# Side-chain changes in a nanobody against ICEBs1 excisionase

The target is the ICEBs1 excisionase of Oceanobacillus oncorhynchi.

Target sequence: MTNSKEFLDRDDVMQILDCSRNKAYTIIRDLNKEMEDEGYYVVQGKVNRKKFEDKFVYHGSKAKLETV

Starting nanobody, numbered sequentially along its chain: QVQLQESGGGLVQPGGSLRLSCSASGSISSIYLMGWYRQALGKQRELVANIFIPGITFYIDSVKGRFTISRDNAKNMVYLQMNSLKPEDTAVYFCNASQLVDADSIDIEDYWGQGTQVTVSS

Here is the predicted structure of the unmutated complex.
């Protein structure tokens, strides 16, 4: 079972990405919509840290697949 | 358009040190993250370390305490200091930059360098 680690609030997102307040709210809203569409729990006004990291930190770890 | 150029790879003995450098040029204004990935022969590319504009860093567990990522925002440079190198650190190391594409989406564009070989002899 994976433990829930932490949630990031607007100020956390602003600091990490060096972005505006409005951009941080847009990011939280859009990632939480994705989480809800996938059936996951969300906390109002915050974003799941793993979801944020998968989007903004670990996205480049996806392998380019050669199928042929 | 972002161009990345790595330097600083080489051959070292176990326990040795290397410092990788990466310069970014071009349309760099919305780069929010720079970092290093590595790919060993026959393996998939893996993250090593990332650094955000404010200096917040992420490391994979296997390099924590041995590798240090830093950036010089004025020069658009990112560095990876690699200490206490082990044979399992042998790989091609790629510089990466991640850019926010536009103001009304959360889409990201990635740019990659050509890679620099790091070899730690056994």
């Amino acid at each position: 079972m994976t433990n829930s680690k932490e949630f990031l609030d607007r100020d956390d997102v602003m600091q990490i990405l060096d972005c505006s307040r409005n951009k941080a709210y847009t990011i939280i809203r859009d990632l939480n919509k994705e989480m809800e569409d996938e059936g996951y729990y969300v906390v109002q006004g915050k974003v799941n840290r793993k979801k944020f990291e998968d989007k903004f930190v670990y996205h480049g770890s996806k392998a380019k697949l050669e199928t042929v | 358009q972002v161009q990345l150029q790595e330097s600083g790879g080489g051959l070292v003995q176990p326990g040795g040190s290397l410092r990788l450098s990466c310069s970014a040029s071009g349309s760099i204004s919305s780069i929010y993250l720079m970092g290093w990935y590595r790919q060993a022969l026959g393996k998939q590319r893996e993250l090593v370390a990332n650094i955000f504009i404010p200096g917040i860093t992420f490391y994979i567990d296997s390099v924590k305490g041995r590798f240090t990522i830093s950036r010089d925002n004025a020069k658009n440079m990112v560095y990876l200091q690699m200490n206490s190198l082990k044979p399992e650190d042998t790989a091609v190391y790629f510089c990466n930059a991640s850019q926010l594409v536009d103001a009304d989406s959360i889409d990201i564009e990635d740019y990659w360098g050509q890679g620099t070989q790091v070899t730690v002899s056994s």

All structures here are computer models, and every effect on binding is predicted from them rather than measured.

## CDR3 and the surrounding contacts

With the swap A103E in the binder's CDR3, predicted affinity increases. Alanine only grazes target K23, whereas the longer glutamate forms a hydrogen bond with target S20. That new bond plausibly outweighs the one lost between binder Y37 and the backbone of target G60. This variant becomes the baseline, the design on which further swaps are made.

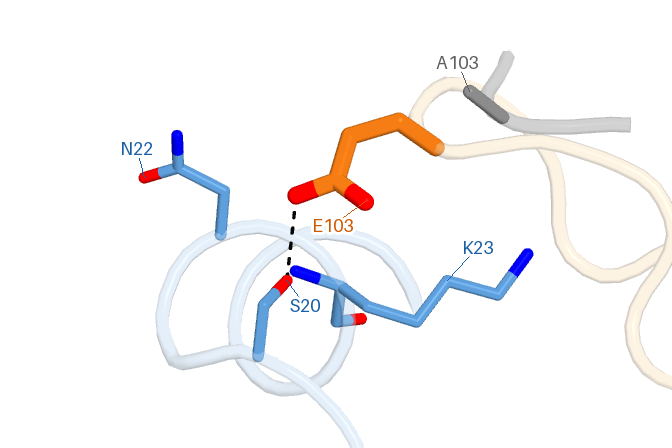
A103E beside target S20, N22 and K23, with the old side chain in gray, the new one in orange and target residues in blue. Throughout, dashed lines are the polar contacts of just the one model drawn; the description keeps to bonds found in a majority of the models.

The variant Y32F/F58K/S98Y is expected to be a much weaker binder. In the baseline, Y32 of CDR1 rests against target L17 and F56 and hydrogen-bonds to the latter's backbone. Binder S98 bonds to target H59, while binder F58 makes little contact. Phenylalanine lacks the hydroxyl of Y32, and tyrosine may crowd position 98, but the variant has no reliable pose in which to check either idea.

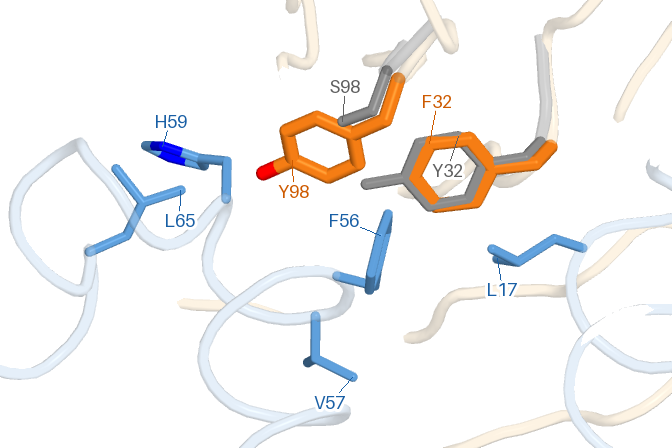
Y32F and S98Y with target L17, F56, V57 and H59.

S105W/I106K, in CDR3, comes out behind in the prediction. Binder S105 originally bonds to target K23 through its backbone, and I106 lies against target I27, D30 and K55. In a shifted pose, the tryptophan takes over that patch, adding target L31, F56 and a hydrogen bond to D30, while the lysine is left skimming D30. Binder S98 also loses its bond to target H59, so the new contacts may not repay the rearrangement.

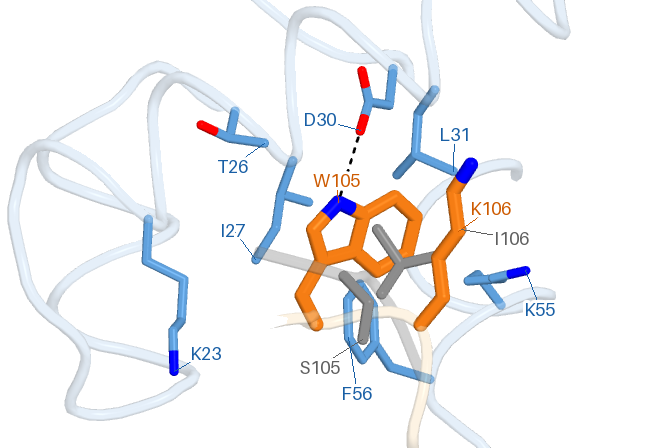
S105W/I106K among target K23, I27, D30, K55 and F56, with the old binder laid onto the new pose.

## Around target I16, F56 and H59

Predicted binding is essentially unchanged by P54T in CDR2. Threonine sits against target I16 as proline does, although binder I53 loses contact with target D18. The proline ring appears dispensable, but the swap is not carried forward.

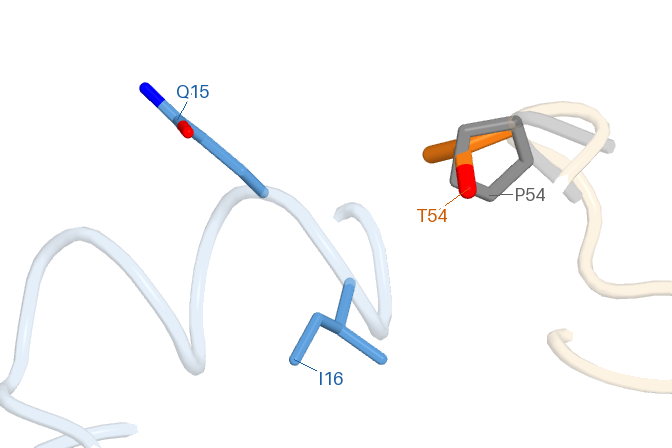
P54T next to target Q15 and I16.

Under L33Y/S98G/D110S, the modelled interface deteriorates sharply. Binder L33 only brushes target F56 and V57 in the baseline, but S98 and D110 of CDR3 both hydrogen-bond to target H59. Removing one side chain and shortening the other could leave that histidine without partners. No dependable pose emerges, however, and the added bulk at position 33 may also contribute.

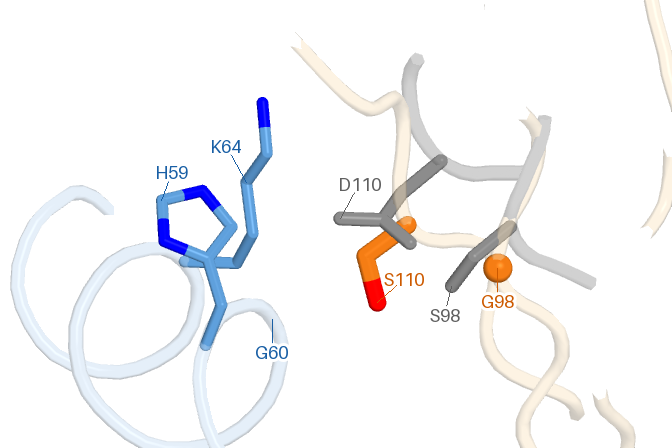
D110S and S98G near target H59, G60 and K64.

Predicted affinity decreases with L33F/P54Q/E103Y. The phenylalanine settles against target V57, the glutamine adds a hydrogen bond to the backbone of target I16, and binder Y37 and W112 gain contacts. Position 103, meanwhile, trades its bond to target S20 for one from its own backbone to target K23. Losing the S20 bond is a possible cause, though the three swaps cannot be separated.

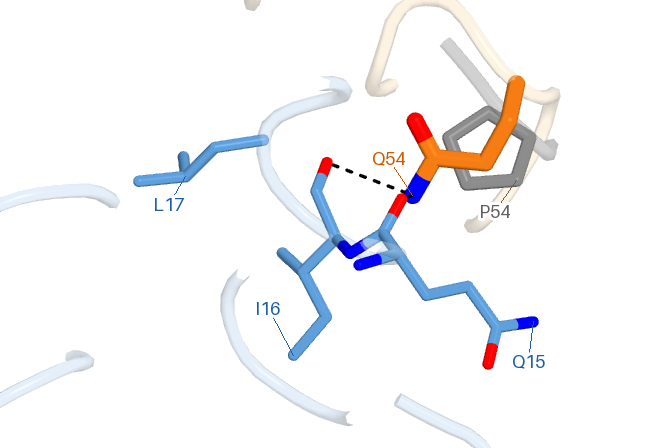
P54Q alongside target Q15, I16 and L17.

Y32H/D104Y is expected to be a weaker binder than the baseline. Histidine keeps the contact with target L17 but gives up both the packing and the backbone bond that tyrosine makes with target F56. Binder position 104 remains peripheral, grazing target T26 with either residue. The shorter reach at position 32 is the likelier explanation, and new framework contacts with target G60 and S61 do not seem to compensate.

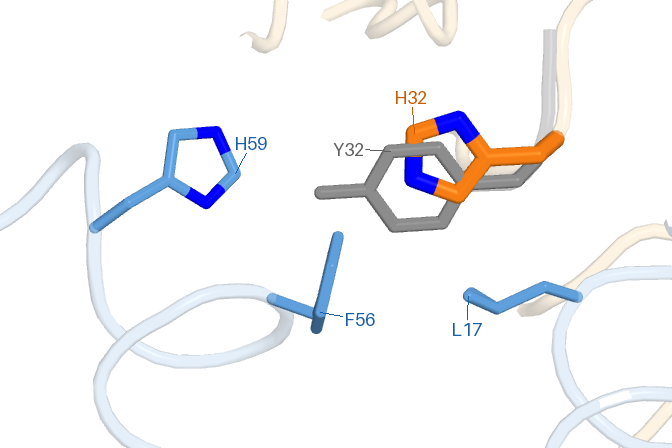
Y32H with target L17, F56 and H59.

For the CDR3 pair D104H/I108F, predicted binding is weaker. Binder position 104 again hardly reaches the target. The phenylalanine retains the isoleucine's contacts with target K55 and F56 and extends to H59, so the contacts offer no clear reason for the decline.

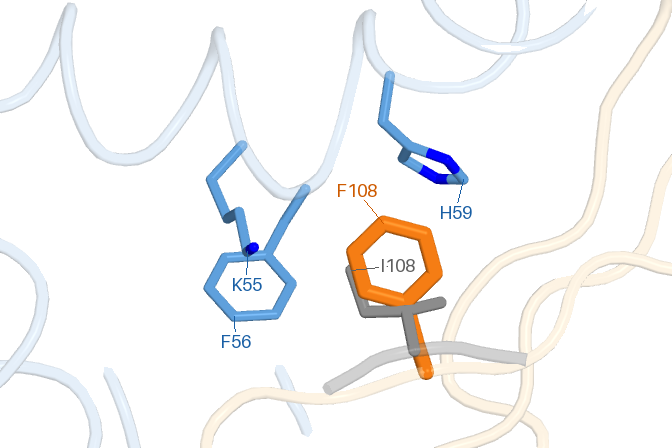
I108F beside target K55, F56 and H59.

## The surface around target L17 and D18

The modelled interface deteriorates with L100I/E103D, two conservative swaps in CDR3. Isoleucine keeps the leucine's contact with target K23 and adds F56. Aspartate preserves the charge at position 103 but loses the bond to target S20, bonding instead to target K23 through its backbone. This suggests that the length of glutamate matters, although L100I may share the responsibility.

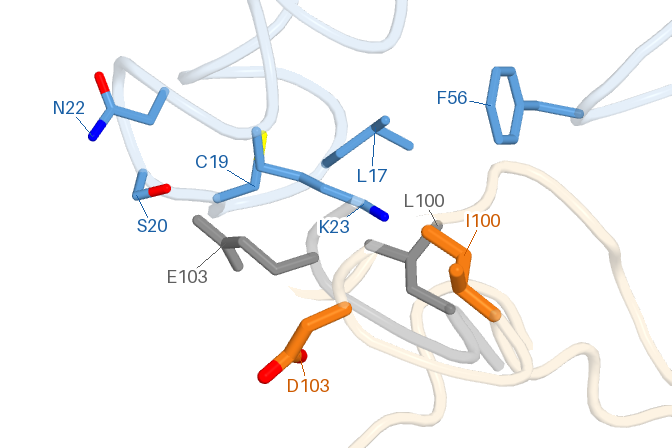
L100I/E103D among target L17, S20, K23 and F56.

In the prediction, Y32W/P54Q comes out behind. Tryptophan covers target L17 and F56 and reaches H59, but lacks the tyrosine's bond to the F56 backbone. Glutamine leaves the proline's contact with target I16 for a bond to the backbone of target Q15. Either loss could matter, and a larger ring at position 32 may be no substitute for a well-placed hydroxyl.

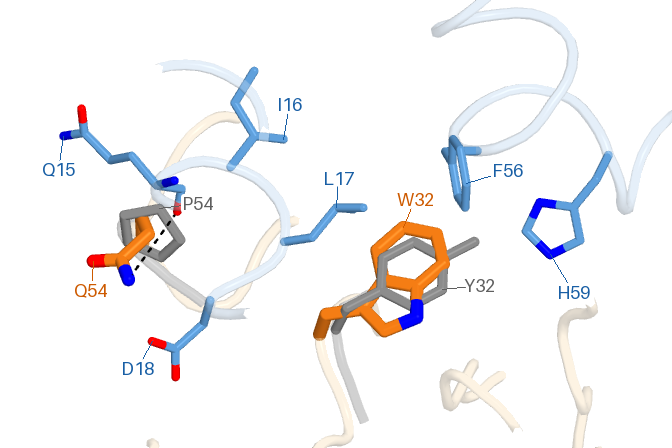
Y32W/P54Q with target Q15, I16, L17, F56 and H59.

Predicted affinity decreases steeply for F52Y/I53P/S98G. In the baseline's CDR2, F52 lies on the nonpolar target residues I16, L17 and V57, and I53 leans on target D18. The swaps bring a hydroxyl to that nonpolar patch, constrain the loop with proline and remove a partner of target H59. Any of these could be costly, and the pose is too uncertain to tell.

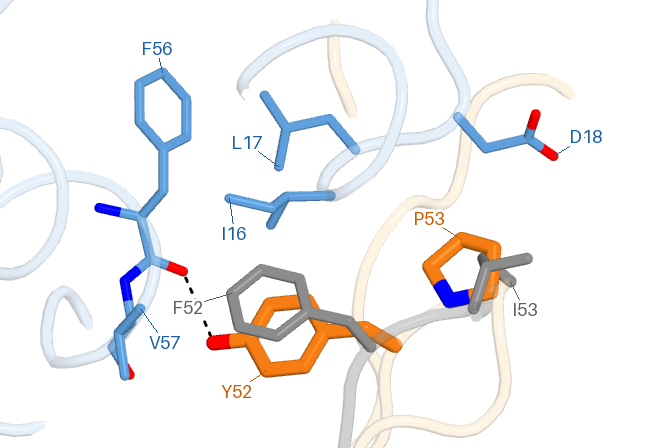
F52Y and I53P near target I16, L17, D18 and V57.

## The target helix at D30 and the interface margins

With I106K alone, predicted binding is far weaker. Lysine forms a salt bridge with target D30 but gives up the isoleucine's packing on target I27, D30 and K55. The pose shifts, and although binder L33 gains contact with target V57, binder Y37, S98 and D102 lose their contacts with target G60, H59 and K23, respectively. The inference is that a charged side chain suits this partly nonpolar site poorly and is accommodated at the expense of other contacts.

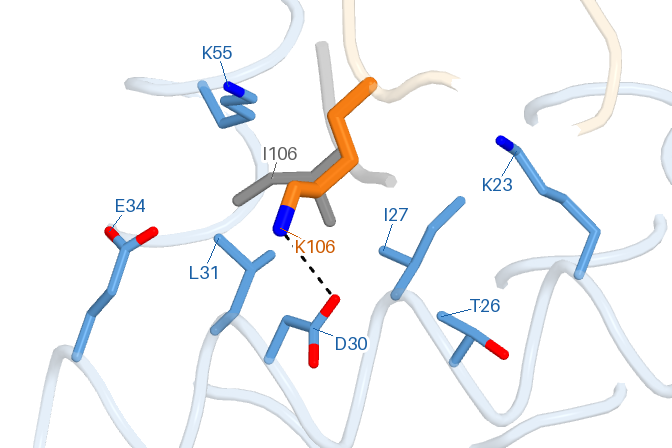
I106K among target I27, D30, L31 and K55.

F58L/S98I/D104G is expected to bind more weakly. Binder L58 finds target L65 and T67, where phenylalanine had only glancing contacts elsewhere, and position 104 stays marginal. Isoleucine at 98 cannot reproduce the serine's hydrogen bond to target H59, and binder Y37 leaves target G60. The missing H59 bond is a reasonable suspect, though its effect is not isolated.

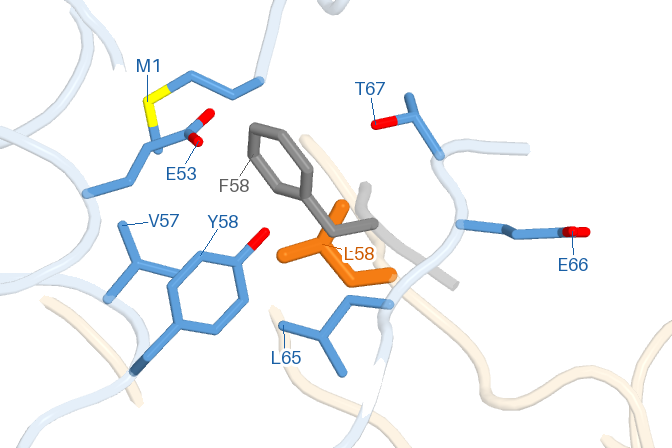
F58L with target E53, V57, Y58, L65 and T67.

I106A leaves predicted affinity about the same, and the baseline stands. Alanine retains only target I27 from the isoleucine's contacts, while binder L100 gains contact with target L17. Since shrinking this side chain is tolerated, the penalty for lysine probably reflects its charge and the accompanying shift more than lost packing.

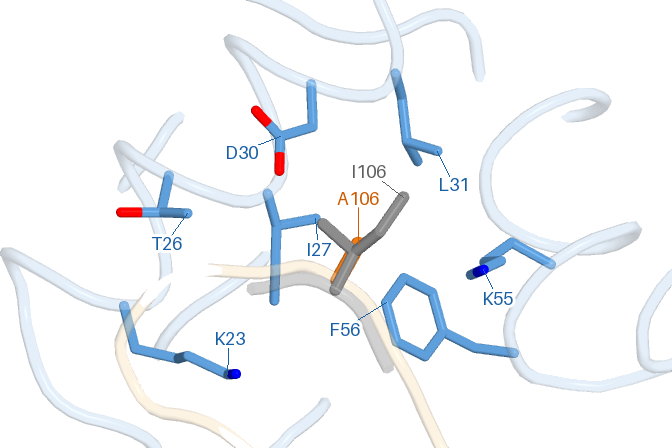
I106A beside target I27, D30 and K55.

The modelled interface deteriorates under I56V/S105D. In CDR2, valine loses the isoleucine's faint contacts with target M1 and I16. In CDR3, aspartate keeps the backbone bond to target K23 but forms no salt bridge with it. These modest differences do not account well for the outcome.

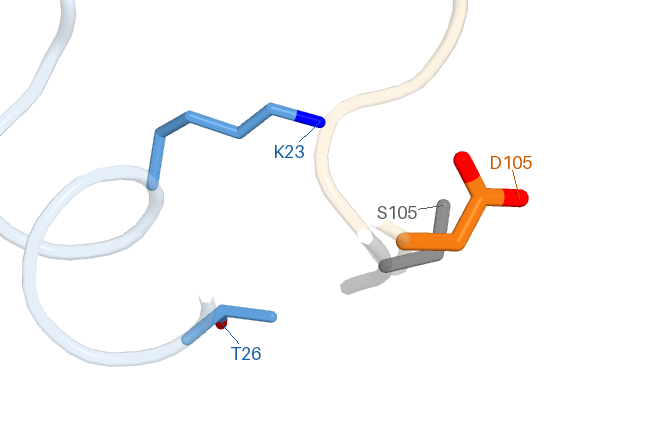
S105D next to target K23 and T26.

## CDR2 and the helical surfaces of the target

Predicted binding is stronger with F52L/F58Y. The smaller leucine keeps target I16 but releases L17 and V57. Binder position 58, previously almost out of contact, now lies against target E53, V57 and Y58 and hydrogen-bonds to E53. The tyrosine hydroxyl, a natural partner for a carboxylate, offers a plausible explanation, although the leucine may help by making room. Both swaps enter the baseline.

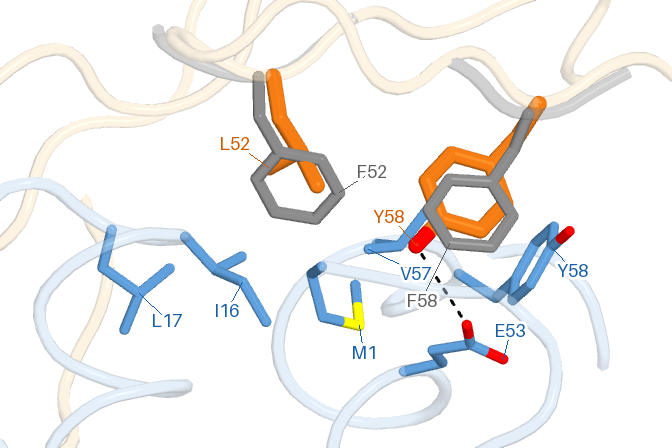
F58Y and F52L among target I16, L17, E53, V57 and Y58.

Built on that baseline, I53L/P54T/I106Y comes out ahead in the prediction. Leucine maintains the contact with target D18, and threonine reaches target Q15 as well as I16. Tyrosine keeps the isoleucine's contacts with target T26, I27, D30 and K55, adds F56 and hydrogen-bonds to D30. The pose shifts, and binder L100 leaves target K23. Unlike lysine, tyrosine can engage D30 while covering the nonpolar surface beside it, which may explain the gain, though its share is not isolated. All three swaps are retained.

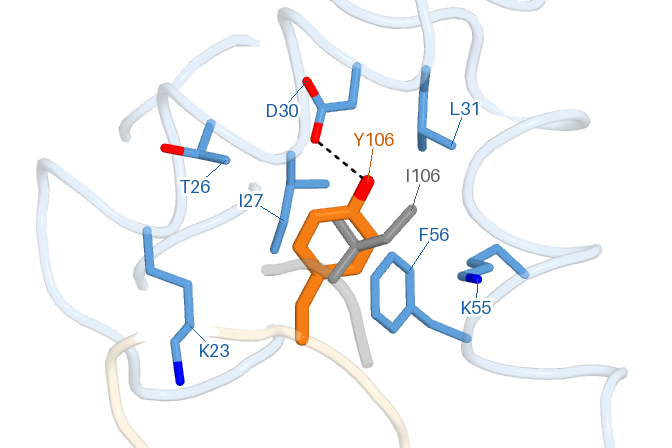
I106Y with target T26, I27, D30, K55 and F56.

## What the target wants from a binder

The best design overall carries F52L/I53L/P54T/F58Y/A103E/I106Y. It is expected to be a much stronger binder than the starting nanobody, and its interface is modelled with moderate confidence.

Final sequence: QVQLQESGGGLVQPGGSLRLSCSASGSISSIYLMGWYRQALGKQRELVANILLTGITYYIDSVKGRFTISRDNAKNMVYLQMNSLKPEDTAVYFCNASQLVDEDSYDIEDYWGQGTQVTVSS

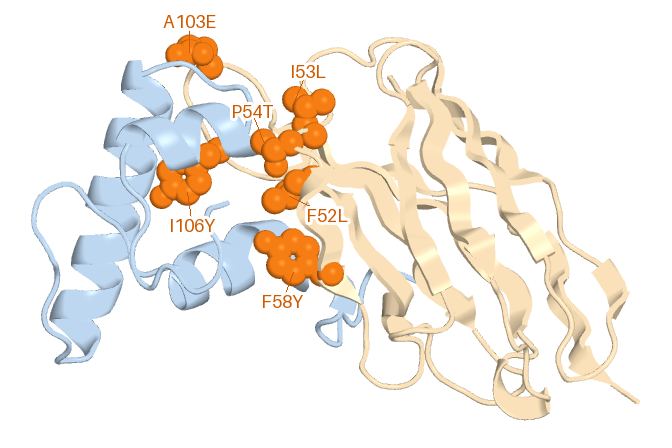
The whole final complex, with the target in pale blue, the binder in pale orange and side chains that differ from the start as orange spheres.

The predictions favor a binder that covers the target's nonpolar surface and places hydrogen bonds at its edges. Tyrosine serves both purposes at binder position 32, against target L17 and F56; at 58, against target V57 and E53; and at 106, against target I27, F56 and D30. Glutamate at binder position 103 reaches target S20, and this is the only gain traced to a single swap.

Target H59 appears to want the small polar partners S98 and D110, since every variant replacing either fares worse, albeit always alongside other swaps. In the final model, binder L52, L53 and T54 cover the target's Q15, I16 and D18, while binder L100 and I108 flank target F56. Backbone bonds from binder D102 and S105 hold target K23, and binder N50 bonds to the backbone of target V57.

The clearest thing to avoid is lysine at binder position 106, despite its salt bridge. More tentatively, the predictions disfavor replacing Y32, shortening or enlarging E103, and placing glutamine at 54. Added contacts alone are a poor guide, as several variants gain them while losing established hydrogen bonds and come out behind in the prediction.